The target is a DUF4833 domain-containing protein from Bacteroidota.

Target sequence: MNFLLSIWLVTMAMAPVREAPKAEPCECTIGNQFPTPPKDQGSLFYIQRTPNTNTIMYDVNLDRGVPNEEEPVRVYWLRYGENGQKEDLSYIQRHYAYGIKSRKLENNTFELRFVSYKKLPFYLSRSARDNRYHILATVNGKQIEVSRVFLQIEGGSFWLPNVVCAQVKGVDPVSGKEVIQSFKP

Starting minibinder sequence: NSHKTKEQLKSAQEQMKELLAKNGLADEDLLSGSKSEDKLSPETLKEFDSLAKKIQKLLDEMEEQQ

In silico complex, binder last:
Amino acid sequence: MNFLLSIWLVTMAMAPVREAPKAEPCECTIGNQFPTPPKDQGSLFYIQRTPNTNTIMYDVNLDRGVPNEEEPVRVYWLRYGENGQKEDLSYIQRHYAYGIKSRKLENNTFELRFVSYKKLPFYLSRSARDNRYHILATVNGKQIEVSRVFLQIEGGSFWLPNVVCAQVKGVDPVSGKEVIQSFKP
Amino acid sequence: NSHKTKEQLKSAQEQMKELLAKNGLADEDLLSGSKSEDKLSPETLKEFDSLAKKIQKLLDEMEEQQ
């Protein structure tokens, strides 16, 4: 236990390399029409997944124009499976499914990881082009300014859901063209 | 070794499913957000956290054995 933890910390501290997940080809099948959530100045991206349209929203949490160091991203439901109302994540959902672990970098940039999927780092930083905060990830060797993540889940358990396909949608941060990448997590 | 770890993982997952069911929750409802309220007692949250940590430890052990 302590030895493995020490190895992990040293590896992460000495030379972290942005690591794209090894991708297996997959195709997400869309079973239901999903609503597009409203987008404002603080919006980063959202997650949708089968079997319902309830949507997890990820917004930047700014204090005086910079991300809050303890909670740089706010995460909450829009429950489109009911009336679209905003609702907090439960303790279990936050700590074991949809929550974010963050590590502050220089210049108000953060390395982020989902508590439930640590293989895909993503980064919160401000773009000089539009002075907005964005999420950047690299999927299948392509850099994406992320707007949507879609998970096709077909069974499994709470701790080990069977995610048959994950789709990341956004734009190429240089060209502005739409990018869609899929992988099996 | 990996057979023993897989059996322990299966047992812990079954215990987790039972714990959630005793509290009126299904795994899929929790993941999908299909229930709007999920207020568990502090004692139940402690039990859940203990099982979740056990499952994570077993998953880490399986990964190391590959």
């Amino acid at each position: 236990m302590n030895f493995l933890l020490s190895i992990w910390l040293v590896t992460m501290a000495m030379a972290p390399v942005r690591e794209a997940p090894k991708a297996e080809p997959c195709e997400c099948t869309i079973g239901n029409q999903f609503p597009t959530p409203p987008k404002d100045q603080g919006s980063l991206f959202y997650i949708q997944r089968t079997p319902n349209t309830n949507t997890i929203m990820y917004d930047v949490n700014l204090d005086r124009g910079v991300p809050n160091e303890e909670e740089p991203v706010r995460v909450y439901w829009l429950r489109y499976g009911e009336n679209g109302q905003k609702e907090d994540l439960s303790y279990i959902q936050r700590h074991y499914a949809y929550g974010i672990k963050s590590r502050k970098l220089e210049n108000n940039t953060f390395e982020l990881r989902f508590v439930s999927y640590k293989k895909l780092p993503f980064y919160l930083s401000r773009s000089a082009r539009d002075n907005r905060y964005h999420i950047l990830a690299t999927v299948n060797g392509k850099q994406i300014e992320v707007s949507r993540v879609f998970l096709q889940i077909e069974g499994g358990s709470f701790w080990l859901p069977n995610v048959v396909c994950a789709q990341v949608k956004g734009v190429d941060p240089v060209s502005g063209k739409e990018v869609i990448q899929s992988f099996k997590p | 070794n990996s057979h023993k770890t897989k059996e322990q993982l299966k047992s812990a997952q079954e215990q987790m499913k039972e714990l959630l069911a005793k509290n009126g929750l299904a795994d899929e409802d929790l993941l999908s957000g299909s229930k709007s309220e999920d207020k568990l007692s502090p004692e139940t949250l402690k039990e859940f956290d203990s099982l979740a940590k056990k499952i994570q430890k077993l998953l880490d052990e399986m990964e190391e054995q590959q």

All structures and binding outcomes here are in silico predictions, not measurements.

L30->F appears detrimental to predicted binding. In the starting design, which is the first incumbent, L30 on the binder's second helix rests against target I92, Q93 and F158, and its backbone hydrogen bonds to Q93. With phenylalanine there, the model cannot place the binder reliably. A rigid ring may fit poorly where leucine sits, although no trustworthy structure shows a clash.

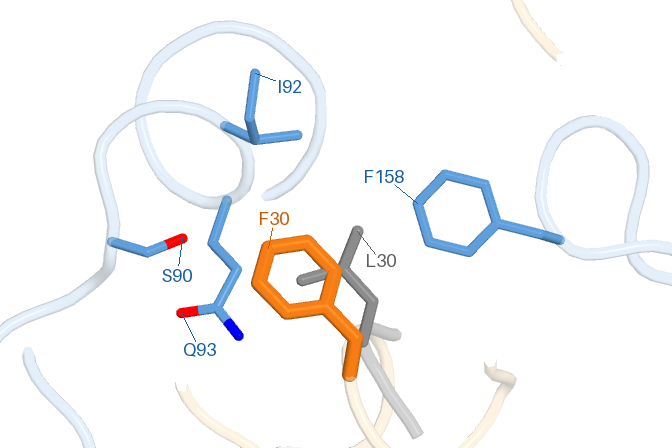
L30->F beside target S90, I92, Q93 and F158, with the old side chain in gray, the new one in orange and target residues in blue. In every panel, a dashed line is a polar contact in that particular model; the text counts only contacts that most of the models share.

Once L59->Y is introduced, the binder is predicted to bind the target as before. L59, on the fourth helix, leans on target L160, whereas the tyrosine finds no lasting partner. That hydrophobic contact seems to contribute little, and the incumbent stays.

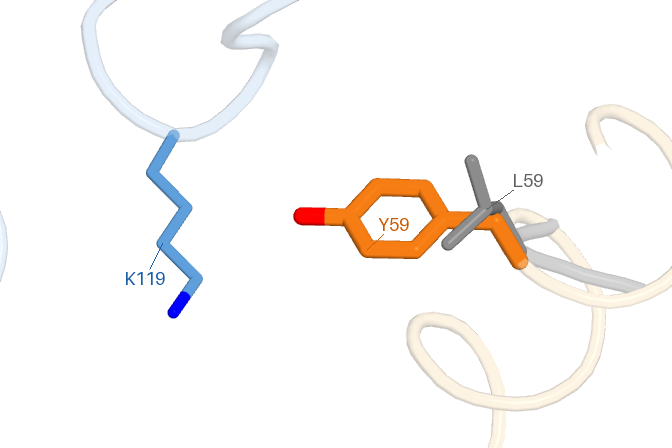
L59->Y near target K119, with the old binder laid onto the new pose.

With D27->S + L59->M in place, the binder appears to match the incumbent in predicted binding. D27, on the second helix, lies against target S157 and F158 and hydrogen bonds to the F158 backbone. The shorter serine only grazes F158, and M59 lets go of target L160. These contacts look dispensable here, but neither mutation is kept.

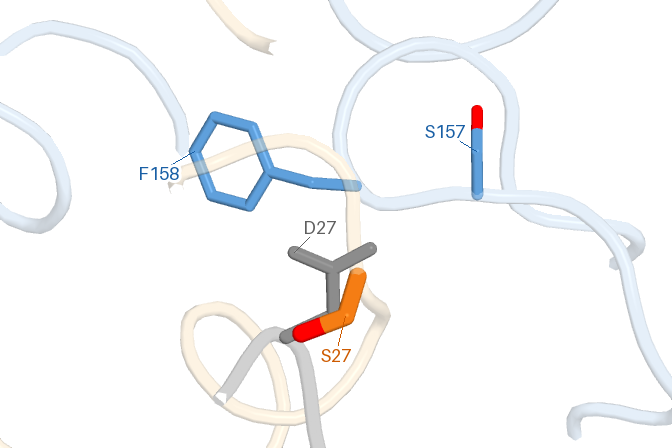
D27->S beside target S157 and F158.

L30->A + S34->Q + L45->M is predicted to be detrimental to binding. Alanine removes most of the side chain that meets target I92 and F158. Glutamine lengthens a binder loop residue whose backbone bonds to target R79, and methionine replaces a fourth-helix leucine resting on target Y91. The design has no dependable pose. Lost hydrophobic surface at position 30 is a plausible cause, but the three effects cannot be separated.

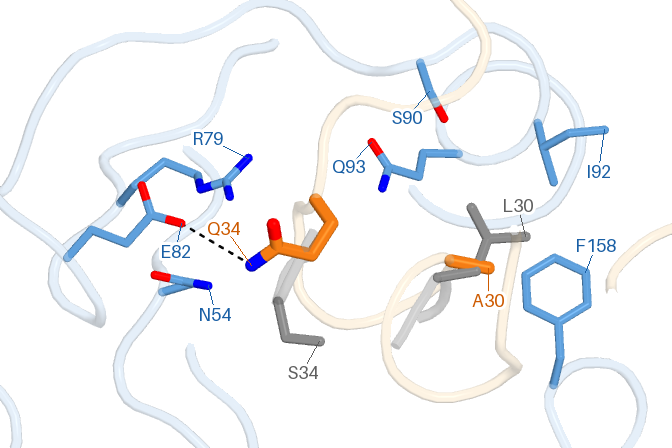
L30->A and S34->Q among target N54, R79, I92, Q93 and F158.

Once A52->P + I55->V is introduced, the binder is expected to hold the target more loosely. Both positions lie on the fourth helix, where A52 fits against target Y96 and W159, and I55 also meets W159. Proline lacks the amide hydrogen that a helix needs, and valine shortens the reach toward the tryptophan. Either could explain why the model settles on no clear binding mode.

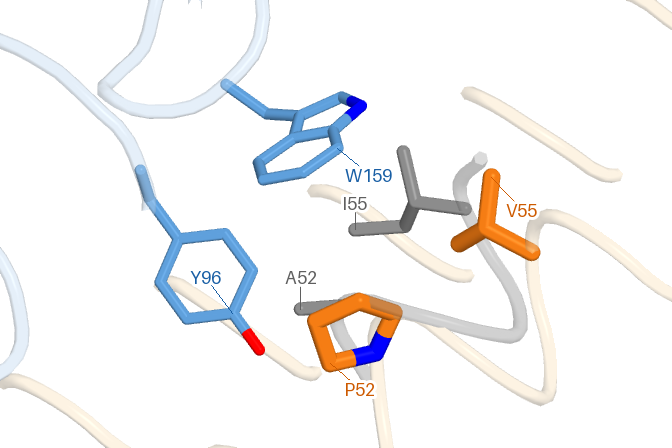
A52->P and I55->V beside target Y96 and W159, with the variant laid onto the earlier design's pose.

With L31->R + G33->L + Q56->Y in place, the binder is predicted to underperform the incumbent. L31 touches target F158 and bonds through its backbone to Y98. G33, in the adjoining loop, makes backbone hydrogen bonds to target N54 and R79, while Q56 has no regular partner. No reliable complex emerges. A positive charge near the target's arginines could be unwelcome, as could a bulky leucine in a closely fitted loop, but neither is tested alone.

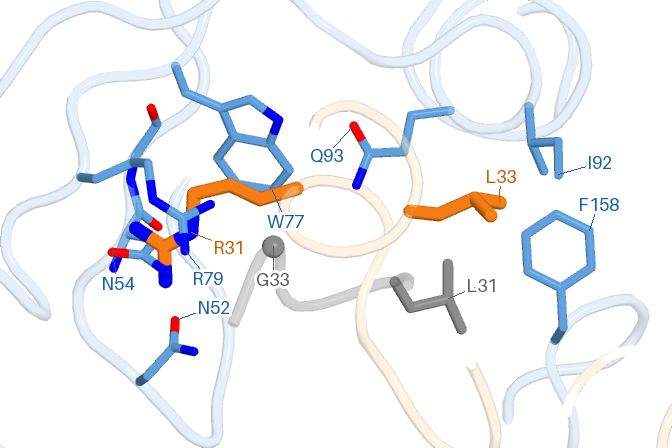
L31->R and G33->L near target N54, R79, Q93 and F158, with the variant laid onto the earlier design's pose.

E28->K + L30->V appears inconsequential for predicted binding. Binder position 28 stays out of steady contact with either charge. V30 gives up packing against target Q93 but retains the backbone bond to it, and still meets I92 and F158. A smaller branched hydrophobic side chain thus seems sufficient here. The incumbent is unchanged.

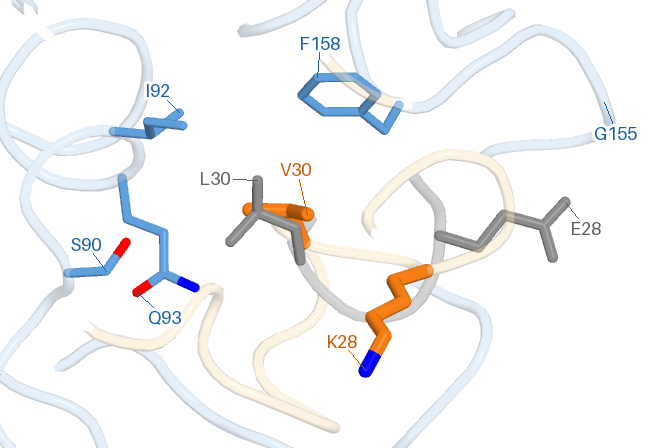
L30->V and E28->K near target I92, Q93 and F158.

Once L30->S + L31->M + D38->S is introduced, the modelled binder grips the target more loosely. Serine puts a small polar group where L30 covers target I92 and F158, methionine alters the neighboring contact with F158, and the other serine shortens a third-helix residue lying against target S90. The pose becomes uncertain. This fits a need for hydrophobic packing at position 30, without ruling out harm from the other mutations.

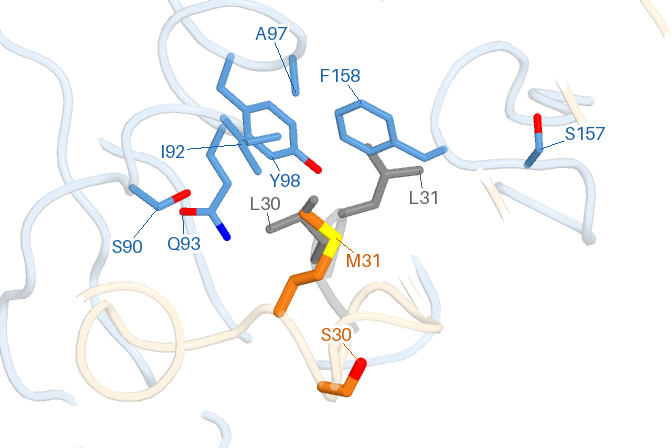
L31->M and L30->S near target I92, Q93, Y98 and F158, with the variant laid onto the earlier design's pose.

With Q13->E in place, the binder is predicted to outbind the incumbent by a wide margin. Q13, on the first helix, merely brushes target S157 and L160, whereas E13 hydrogen bonds to S157. Glutamate is nearly the same size as glutamine, but its charged carboxylate is a stronger hydrogen bond acceptor. Binder Q56 also comes to rest on target Y96, so the new bond may help seat the wider interface. This design becomes the incumbent.

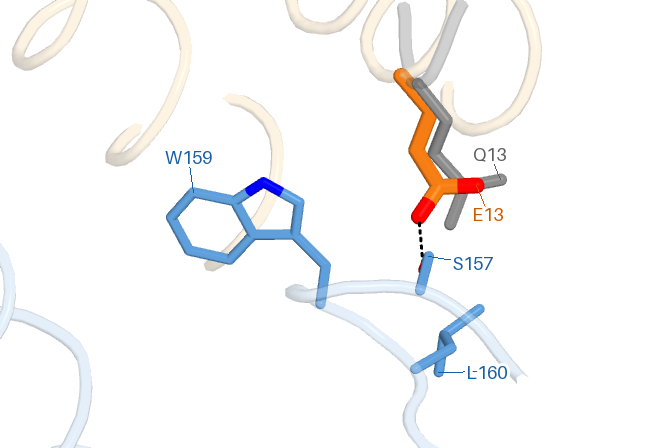
Q13->E beside target S157, W159 and L160.

S32->E + L45->M appears beneficial to predicted binding. In the incumbent, S32 at the end of the second helix offers only a backbone bond to target R79. E32 keeps it, forms salt bridges with target R49 and R79, and hydrogen bonds to N52 and N54. A carboxylate on a longer arm suits this basic, polar patch. M45 meets target Y91 and I92 just as leucine does. Elsewhere, the binder's L31 backbone gains a bond to target Q93, and its E37 gains one to S90. The contacts point toward E32 as the likelier contributor, though it is not tested alone. Both mutations carry forward.

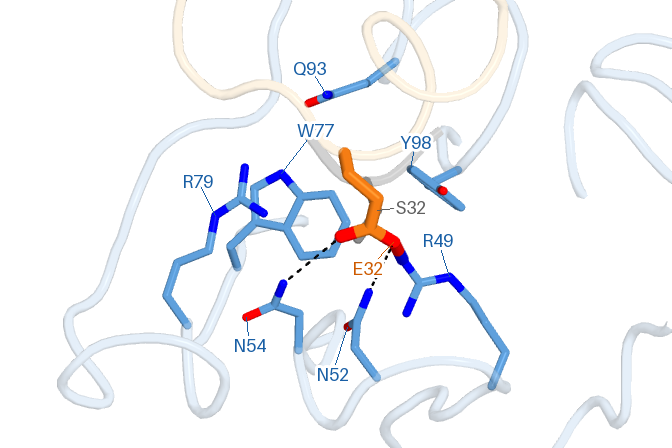
S32->E among target R49, N52, N54 and R79.

Once D49->E is introduced, the binder is expected to bind the target as before. D49, on the fourth helix, hydrogen bonds to target Y91 and Y96 and lies against Y91. Glutamate preserves all of this and adds packing on Y96. Either acid appears able to reach the tyrosines, and the incumbent stays.

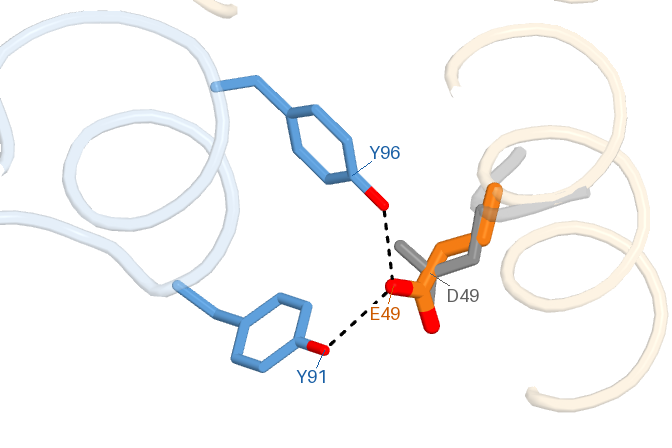
D49->E beside target Y91 and Y96.

With L31->A + D49->E + K54->R in place, the binder appears to outbind the incumbent in the model. A31 still touches target F158 and keeps its backbone bond to Y98, though the one to Q93 disappears. E49 retains the aspartate's bonds to target Y91 and Y96, and position 54 has no steady contact as lysine or arginine. Binder F48 newly meets target W159. Since D49->E is neutral alone, the smaller residue at 31 may let the binder settle more closely, but the contacts do not establish the cause. All three mutations join the incumbent.

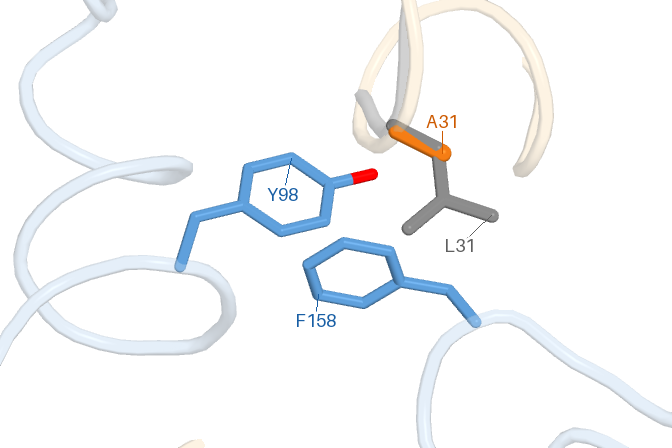
L31->A beside target Y98 and F158.

M16->R + L30->K + M45->L is predicted to be severely detrimental to binding, and yields no credible pose. M16, on the first helix, rests on target W159, and L30 on I92 and F158, so this design puts positive charges at both hydrophobic contacts. The cost of burying them is a likely explanation. M45->L is less suspect, because it restores a leucine that meets target Y91 and I92 in an earlier incumbent.

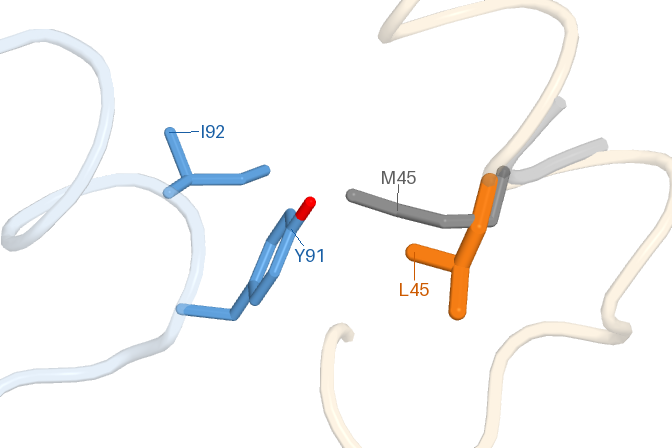
M45->L beside target Y91 and I92, with the variant laid onto the earlier design's pose.

Once L59->I is introduced, predicted binding remains about the same. Isoleucine keeps the contact with target L160 and also reaches W159. As with the earlier losses of contact at this position, the added packing makes little difference, and the mutation is set aside.

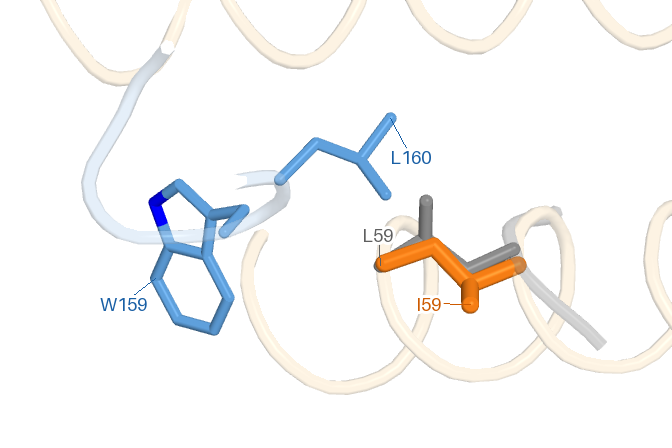
L59->I beside target W159 and L160.

With T5->I in place, the binder appears to match the incumbent's predicted binding. Neither residue, near the start of the first helix, engages the target, so the extra hydrophobic surface has nothing to cover. The incumbent stays.

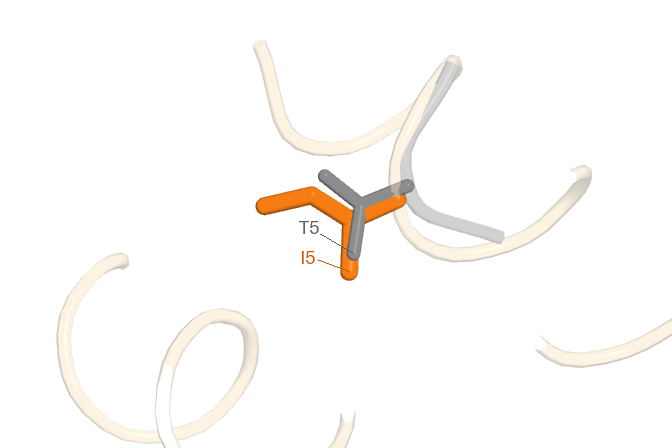
T5->I, with no target residue close enough to be drawn.

E13->D + L30->F + L59->I appears detrimental to predicted binding. D13 still bonds to target S157 and also touches L160. F30 keeps the backbone bond to target Q93 and the contact with F158, but trades I92 for W159, while I59 only skims target S116 and W159. The fit shifts elsewhere too: binder M45 loses target Y91, and binder F48 loses I92 and Y96. New contacts from binder L9, K53 and Q56, to target L160, Y96 and V115 respectively, evidently do not compensate. L30->F is the leading suspect because it also hurts alone, although the shorter acid at 13 may contribute.

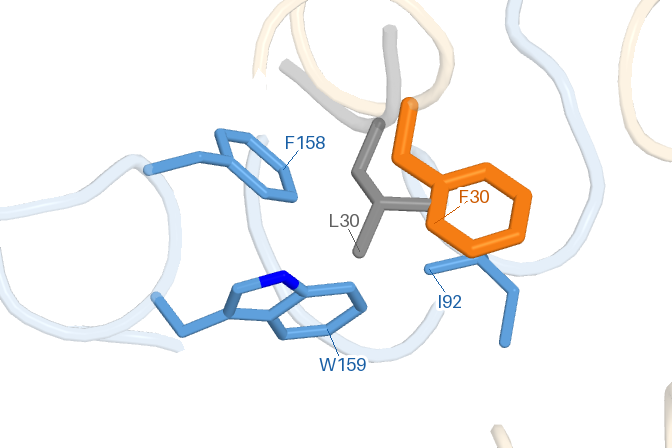
L30->F beside target I92, F158 and W159.

Once G33->N + S34->G + L59->I is introduced, the binder is predicted to bind the target more tightly. In the incumbent's loop, G33 makes a backbone bond to target Q93 and S34 bonds to target E87. Both bonds vanish, leaving N33 and G34 in only light contact around R79 and Q93. However, the binder's E32 backbone now bonds to Q93, its L9 reaches target L160, and I59 meets both W159 and L160. L59->I is neutral alone, so the loop mutations probably matter. Moving the flexible glycine along the chain may ease the fit around E32, but the contacts give no clear explanation. This design becomes the incumbent.

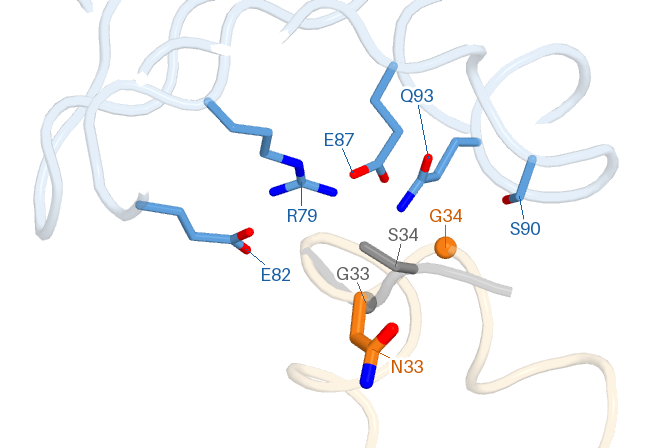
S34->G and G33->N near target R79, E87, S90 and Q93.

That design is the best overall, with a confidently modelled interface and far stronger predicted binding than the start. It carries Q13->E + L31->A + S32->E + G33->N + S34->G + L45->M + D49->E + K54->R + L59->I.

Final sequence: NSHKTKEQLKSAEEQMKELLAKNGLADEDLAENGKSEDKLSPETMKEFESLAKRIQKLIDEMEEQQ

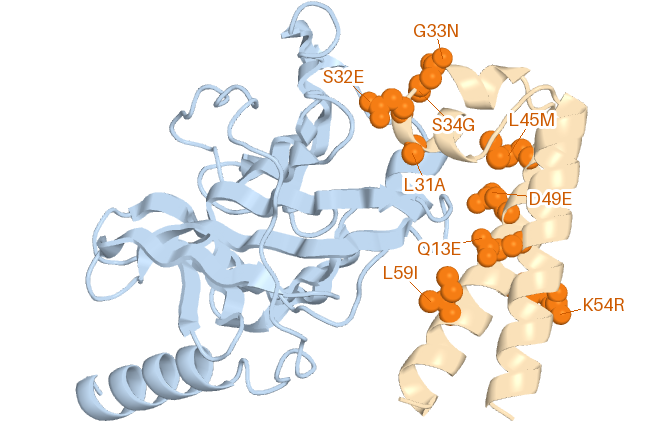
The whole final complex, with the target in pale blue, the binder in pale orange and the side chains that differ from the start as orange spheres.

Against this target, the predictions favor well-placed acidic side chains around a hydrophobic center. Glutamate at binder position 13, bonding to target S157, has the clearest support. Glutamate at 32 suits the target's R49, R79, N52 and N54, and either acid at 49 serves Y91 and Y96. Binder E37 also engages target S90 and the backbone of Y91 and I92, and binder D60 pairs with target K118, though neither position is varied.

At the center, target I92, Y96, F158 and W159 are covered by binder M16, L30, M45, F48, A52 and I55. The predictions favor a medium-sized aliphatic residue, leucine or valine, at 30. Alanine suffices at 31, and the best loop has asparagine at 33 and glycine at 34. Positions 5, 28 and 59 seem tolerant, offering little gain. The predictions argue against phenylalanine at 30. Less certainly, because the evidence comes from combined mutations, they disfavor very small or polar residues there, positive charges at 16, 30 or 31, a bulky hydrophobic residue at 33, and proline within the fourth helix.